Designing a minibinder against a DUF3846 domain-containing protein

Target, a DUF3846 domain-containing protein from Hyphomicrobiales: MMPGTMIFIDTDGHRDERTLKAAPKLEELQKMVGGYIQLVPLFSRVAHSSGMQKCVVLCNEDGKNLNMPLNREATRLWQLSAGKAPIQDVLVGPIVILFGDPSFMEAL

Starting binder: NEDREWYYRKELKFLFRIWDEDPKHFKKSKSEQHIKNRIKKLEEILKIVELDKEEEKKLKIILKVLKEYLKELEEKKKQ

A model of the two together, with the target as the first chain:
């Protein structure tokens, strides 16, 4: 059984990476982003020490309405994941990156 | 491609959990543009993703709620 990885990136540069034995619960994810979650489109890959990882990325769906600060690092990673597709948007507030084996990803 | 449907299913899973826990969330103060964008996304999911009868019914209910809320926002702008 392979665990999953959760990477938290805040707007102030704080970054936290955890290895998880099971997919996190919705309540935990909502607390981390500060509200209801939204899946970030075109953010499906992230470079990691273990190689390029297929991921999901979650943000606060109300982040812009709440005037959360720009997340420069998350926005940079989003553009890299999208490759040639132009991203005409930014990410605000904290974000969570999740990747892992198929069972972890399916449980999300 | 195949990844698009997989990600749409994940989006739908998160949406359904929010709906089950706090359906009023879909009528809370959100911008008109946010609501329009959500409707467009959910209509695309309905067309592309093969949903069972219960999932399809729930998604259509959510779409109805969003469309009614958008209409309310548009009526308020006419004041």
């Amino acid at each position: 059984m392979m665990p999953g990885t959760m990477i938290f990136i805040d707007t102030d540069g704080h970054r936290d990476e955890r290895t998880l034995k099971a997919a996190p619960k919705l309540e935990e994810l909502q607390k981390m982003v500060g509200g209801y979650i939204q899946l970030v489109p075109l953010f499906s890959r992230v470079a990691h020490s273990s190689g390029m990882q297929k991921c999901v990325v979650l943000c606060n769906e109300d982040g812009k309405n709440l005037n959360m600060p720009l997340n420069r690092e998350a926005t940079r990673l989003w553009q890299l994941s999208a490759g040639k597709a132009p991203i005409q948007d930014v990410l605000v507030g904290p974000i969570v990156i999740l990747f892992g084996d198929p069972s972890f990803m399916e449980a999300l | 491609n195949e990844d698009r449907e997989w990600y749409y299913r994940k989006e739908l899973k998160f949406l359904f959990r929010i709906w089950d826990e706090d359906p009023k969330h879909f009528k809370k103060s959100k911008s008109e543009q946010h609501i329009k964008n959500r409707i467009k996304k959910l209509e695309e999911i309905l067309k592309i993703v093969e949903l069972d009868k219960e999932e399809e019914k729930k998604l259509k209910i959510i779409l109805k709620v969003l469309k009614e809320y958008l209409k309310e926002l548009e009526e308020k702008k006419k004041q």

The site spans target strand residues I37, L39, K54, V56 and L58, neighboring loops carrying target Y36, S44, E61 and D62, a helix bearing target L26, and the target's C-terminal end, M105 to L108. The binder lays helix 1 across this surface, while helices 2 and 3 and their adjoining loops approach target Y36 and E61. Below, residues belong to the binder unless marked as the target's. All structures and binding outcomes are computed, and none has been tested by experiment.

1. What does E11M/F14Q/R38H, in helices 1 and 3, do to the starting design? Result: It is predicted to bind far more weakly, with no reliable placement on the target. Originally E11 rests on target L39, F14 sits against target I37, L58 and L108, and R38 forms a salt bridge with target E61. A polar glutamine probably suits that hydrophobic patch poorly, and histidine is shorter than arginine and usually uncharged, but the effects cannot be separated.

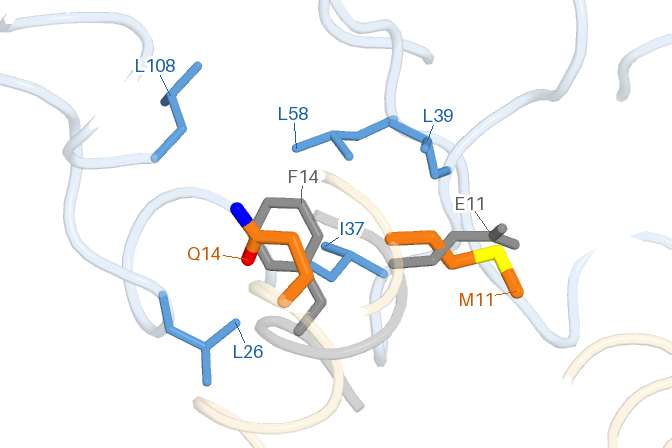
F14Q and E11M near target I37, L39, L58 and L108, with old side chains gray, new ones orange and target residues blue. Here and below, any dashes link polar atoms that lie close in one sampled model; the discussion ignores those that don't recur across predictions.

2. How does the starting design respond to F14A/D22I/H25A? Result: Predicted binding is greatly reduced, and again no dependable complex emerges. Alanine removes the ring of F14, isoleucine cannot make the hydrogen bond from loop residue D22 to target Y36, and helix 2 loses the histidine that meets target Y36 and E61. Any of these losses could contribute.

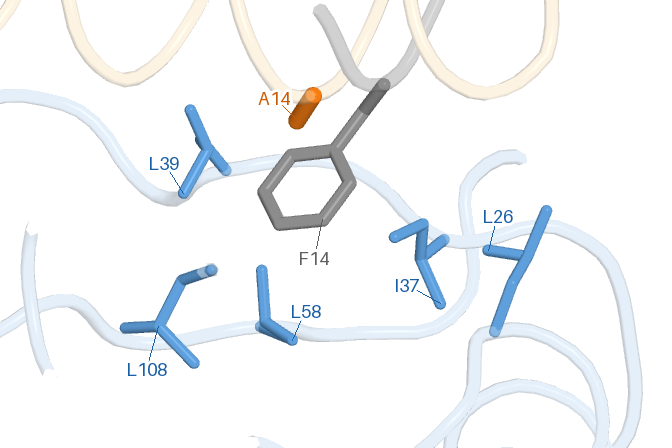
F14A near target L26, I37, L39, L58 and L108.

3. What happens with the loop mutation S31F? Result: The design is a poorer predicted binder. Serine only grazes target N65, whereas phenylalanine lies against target D62, N65 and L66. Meanwhile Y7 leaves target S44 and K54 for target V40 and P41. The bulky ring may buy local contact at the cost of how helix 1 sits.

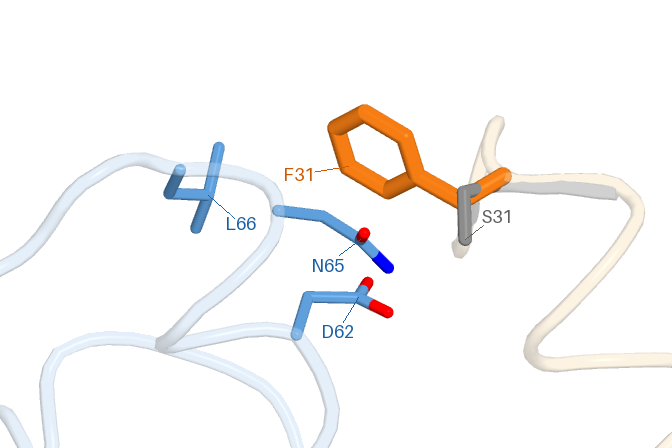
S31F near target D62, N65 and L66, with the old binder laid onto the new pose.

4. How does Y7M/E11F/D22H fare? Result: It is predicted to bind much more weakly and finds no convincing position. Y7 normally hydrogen-bonds to the backbone of target S44 and C55, which methionine, lacking a hydroxyl, cannot reproduce. The larger F11 might crowd target L39, and H22 alters the link to target Y36. No single mutation can be blamed.

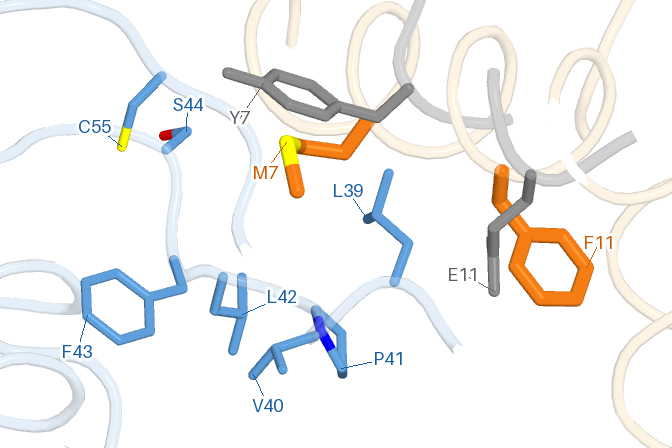
Y7M and E11F near target L39, V40, S44 and C55.

5. What follows from Y7N/K13R/F14M, all in helix 1? Result: Predicted binding is reduced. N7 only brushes target L39 and S44. R13 gains a salt bridge to target E106 but gives up the lysine's bonds to the backbone of target A107 and L108. M14 reaches the same residues as phenylalanine did, so the losses at positions 7 and 13 are plausible causes, though unproven.

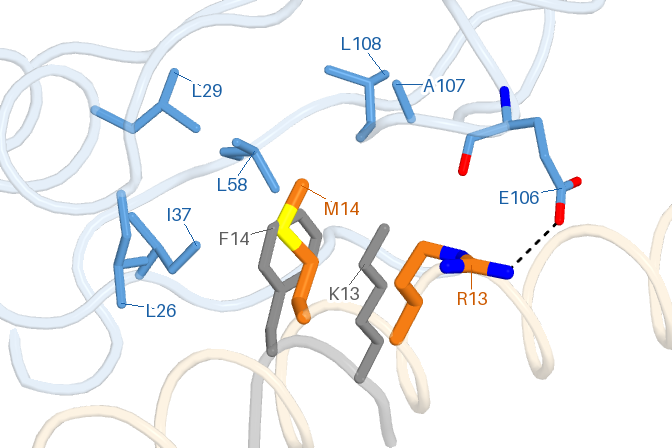
F14M and K13R near target I37, L58, E106, A107 and L108.

6. What is the effect of K10F/H34V/V65I, in helices 1, 3 and 4? Result: The design is predicted to bind more tightly and becomes the best design so far, carrying these mutations forward. K10 bonded to the backbone of target M105 and E106; F10 instead nestles against target L39, V56 and L108, while K13 picks up the bond to target M105. V34 rests on target E61, which histidine hardly reached, and position 65 makes no lasting target contact. Covering hydrophobic surface with F10 is an appealing explanation, but the gain belongs to the set.

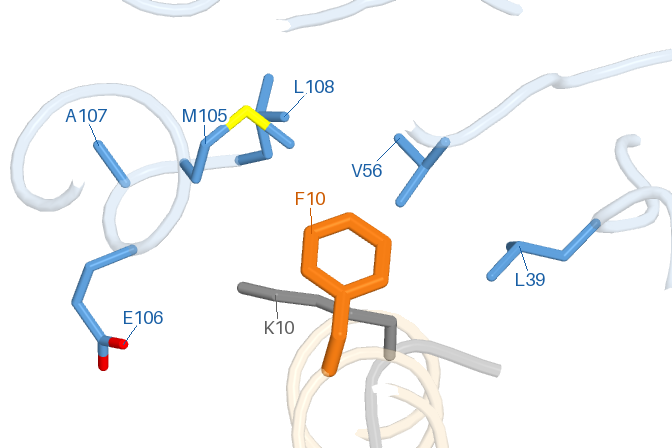
K10F near target L39, V56, M105, E106 and L108.

7. On this new background, what does F14L do? Result: It gives a poorer predicted binder. F14 now spans target L29, I37, L39 and L58, whereas leucine reaches only target I37. Since both side chains are hydrophobic, this isolated change suggests that size and shape matter too.

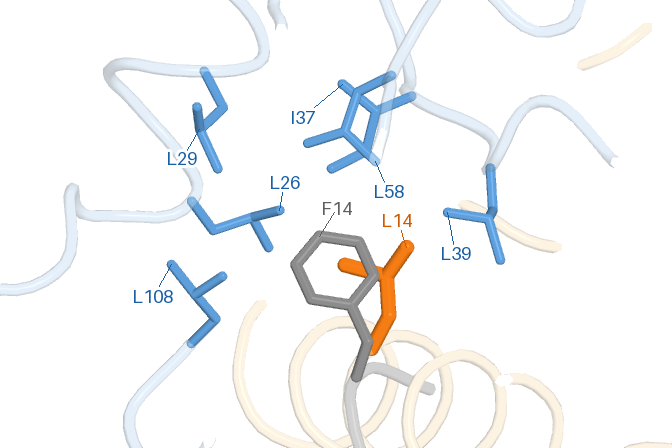
F14L near target L29, I37, L39 and L58.

8. What does S31N do in the loop? Result: Predicted binding is essentially unchanged, and the mutation is not kept. Serine skims target D62 and N65, while asparagine leans on target N65 and hydrogen-bonds to it. An exposed bond like this may gain little, because water could satisfy the same groups.

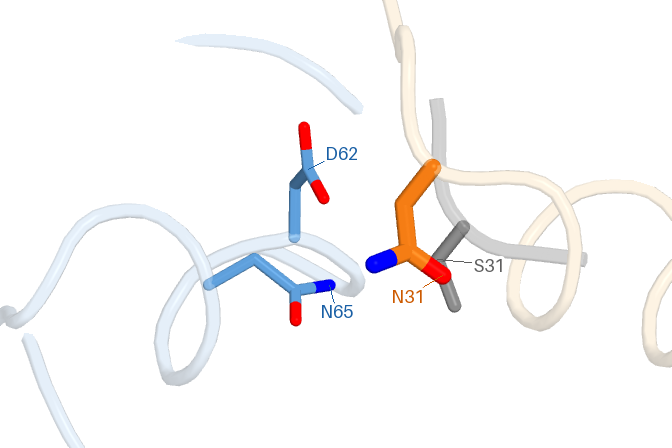
S31N near target D62 and N65.

9. How does the neighboring loop mutation K30R fare? Result: The design is predicted to bind far more weakly. Lysine lightly touches target D62, and arginine just as lightly touches target Y36. Elsewhere, K13 loses its bonds to the backbone of target M105 and L108, and D22 its bond to target Q30. The local contacts do not explain so large a drop.

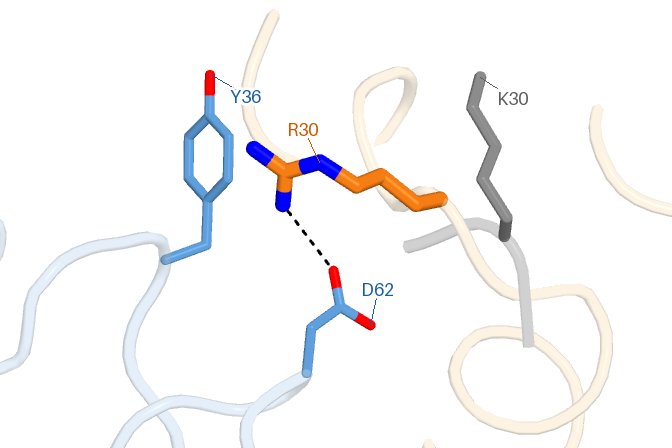
K30R near target Y36 and D62.

10. What happens with W6F, early in helix 1? Result: Predicted binding is sharply reduced. Tryptophan lies against target K54 and V56, but phenylalanine scarcely reaches target V56, and neighboring Y7 loses its bond to the backbone of target V40. The broader indole ring appears necessary to span this stretch of strand.

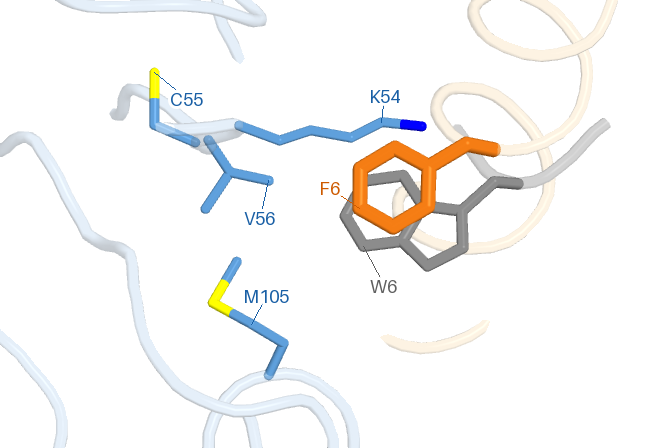
W6F near target K54, C55, V56 and M105.

11. What comes of I18K/S29Y/S31N, in helix 1 and the loop after helix 2? Result: The design is a much poorer predicted binder. Position 18 trades hydrophobic contact with target L26 for a bond to the backbone of target I37 and a salt bridge with target E61. Position 29 swaps a hydrogen bond to target D62 for one to target E61, and N31 again bonds to target N65. S31N alone was neutral, so suspicion falls on the other mutations; placing a charge beside the hydrophobic patch may be costly.

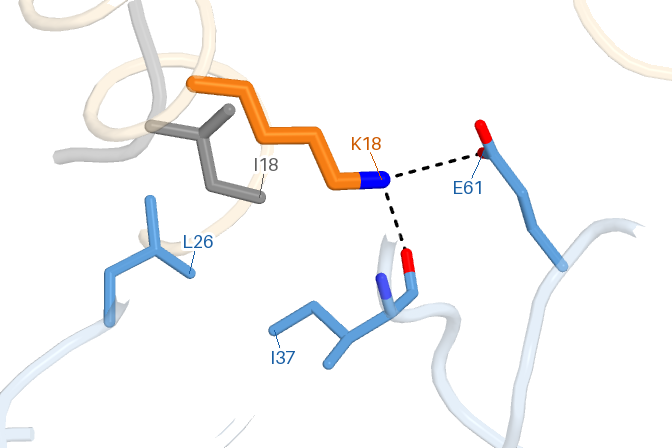
I18K near target L26, I37 and E61.

12. What does H25L do in helix 2? Result: It is predicted to bind much more weakly. Histidine rests on target Y36 and I37 and hydrogen-bonds to target Q30 and the backbone of target I37. Leucine touches target Q30 and Y36 but cannot form those bonds, and D22 and R38 also lose theirs to target Q30 and I37, respectively. Histidine seems to support a polar network that hydrophobic contact cannot replace.

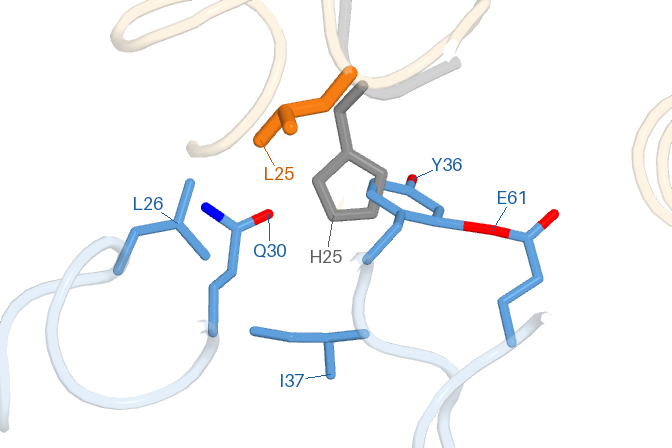
H25L near target Q30, Y36, I37 and E61.

13. How does Y8L/H25A/L59I, in helices 1, 2 and 4, compare? Result: Predicted binding is greatly reduced. A25 keeps only a glancing contact with target Y36, the binder shifts, and F10 comes off target L39. Positions 8 and 59 have no lasting target contact before or after. Losing the histidine is the likeliest cause, although the other mutations could affect the binder's fold.

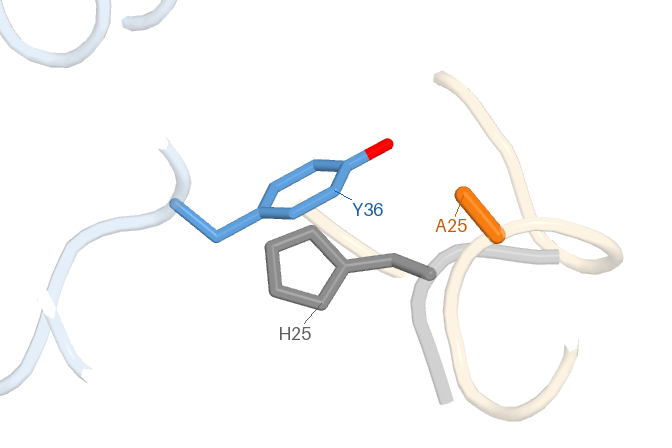
H25A near target Y36, with the old binder laid onto the new pose.

14. What is the outcome of H25E? Result: This is a far poorer predicted binder. Glutamate still lies against target Y36 but makes none of the histidine's hydrogen bonds, and it brings negative charge near target E61. Taken with H25L, this suggests that the position needs a ring able to hydrogen-bond; polarity alone appears insufficient.

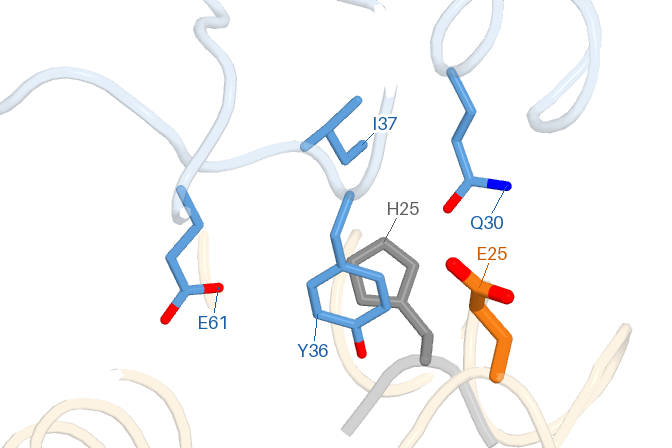
H25E near target Q30, Y36, I37 and E61.

15. What does the loop mutation D22H do by itself? Result: The design is predicted to bind far more weakly. Aspartate hydrogen-bonds to target Q30, whereas histidine settles against target L26 without that bond. A small polar acceptor probably fits this spot better, consistent with the poorly ranked combinations in steps 2 and 4.

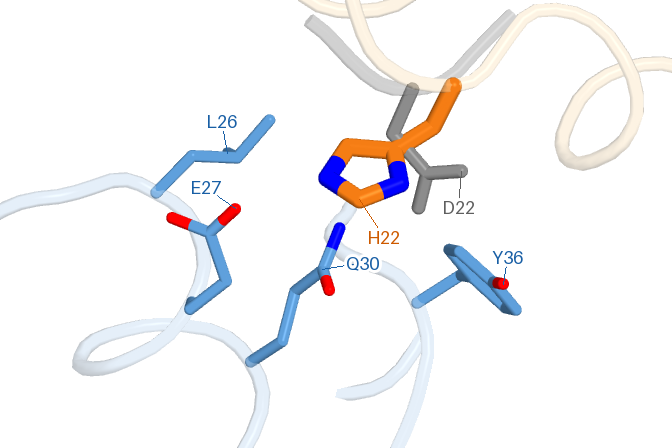
D22H near target L26, E27, Q30 and Y36.

16. How does R17K/H25A/K28E, in helices 1 and 2, fare? Result: Predicted binding is reduced. R17 bonds to the backbone of target P24 and rests on target L108, while lysine bonds only to the backbone of target L108. A25 hardly reaches target Y36, and E28 loses the lysine's contact with it. Uncovering this tyrosine may contribute, but the contacts do not show why the drop is milder than in step 13.

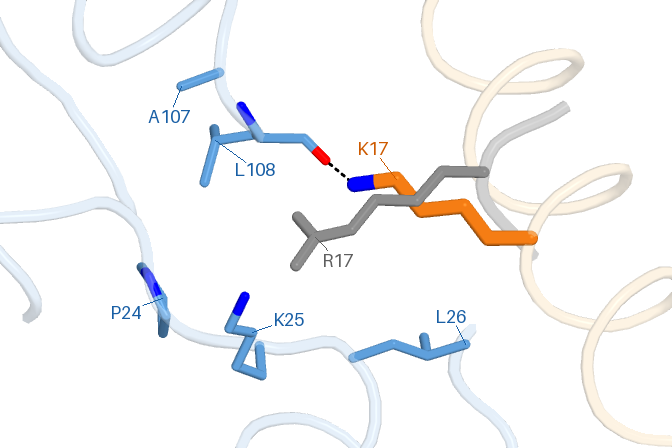
R17K near target P24, L26, A107 and L108.

17. What happens with Y69R, in helix 4? Result: Predicted binding is improved, and this becomes the best design so far. Neither side chain has a lasting contact with the target. Across the interface, Y7 returns from target L39 and V40 to target K54 and the backbone of target C55, and K13 switches its backbone bond from target M105 to E106. Similar shifts occur in poorer designs, so the contacts do not explain the gain; an indirect effect on the binder's fold or charge is possible.

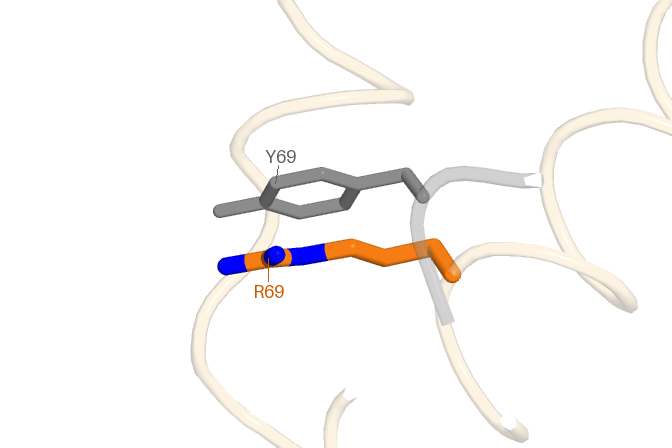
Y69R, with no target residue close enough to be drawn.

18. With R69 in place, what does K30R do? Result: The design is predicted to bind more weakly, so lysine stays. Lysine grazes target D62 and N65, while R30 makes a backbone hydrogen bond with target N65. However, F14 comes off target L39 and, as in step 9, K13 loses its bond to target L108. The bulkier arginine may disturb how the binder sits on either background.

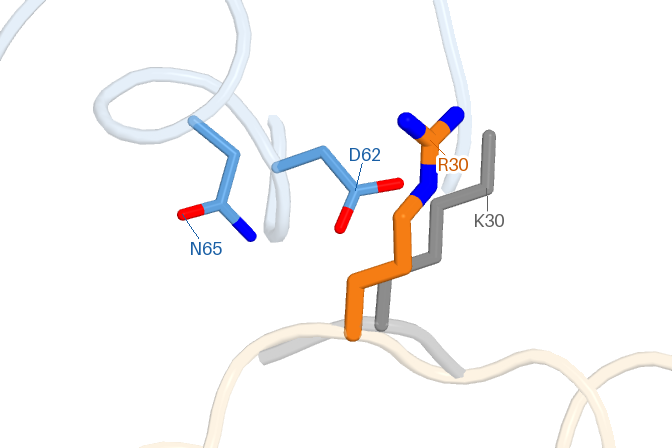
K30R near target D62 and N65.

The best design overall comes from step 17 and carries K10F/H34V/V65I/Y69R. It is predicted to bind far more tightly than the starting design, with a confidently modelled interface.

Final binder: NEDREWYYRFELKFLFRIWDEDPKHFKKSKSEQVIKNRIKKLEEILKIVELDKEEEKKLKIILKILKERLKELEEKKKQ

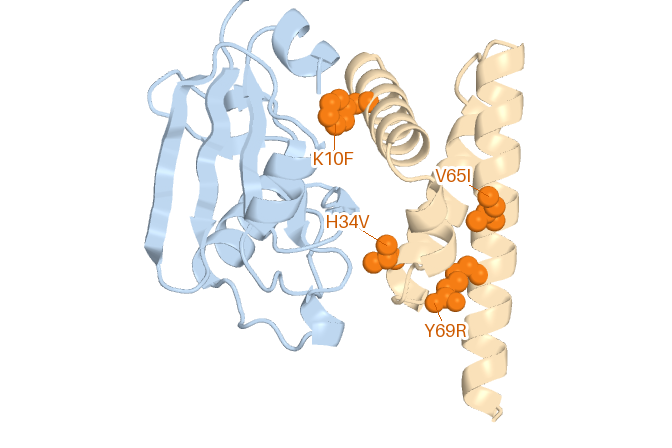
The whole final complex, with the target pale blue, the binder pale orange and side chains that differ from the start as orange spheres.

For this target, the predictions favor large aromatic side chains along helix 1: W6 over target K54, V56 and M105, F10 over target L39, V56 and L108, and F14 over target L26, I37, L39 and L58. The evidence is most direct for W6 and F14, each changed alone. Around this core, the best design keeps I18 on target L26, uses Y7, K13 and R17 to hydrogen-bond to the target's backbone, and pairs D3 with target R45 and K54. At the polar end, the predictions favor a small acceptor at position 22 and histidine at 25, beside target Q30, Y36 and E61, with V34 and R38 also meeting target E61. Away from the interface, they favor arginine over tyrosine at 69, for unclear reasons.

The predictions argue against shrinking W6 or F14, replacing H25, or putting histidine at 22, arginine at 30 or phenylalanine at 31, and more tentatively against a charge at 18. Extra contacts at the rim bring no predicted gain on their own, so preserve the aromatic core and its polar neighbors first.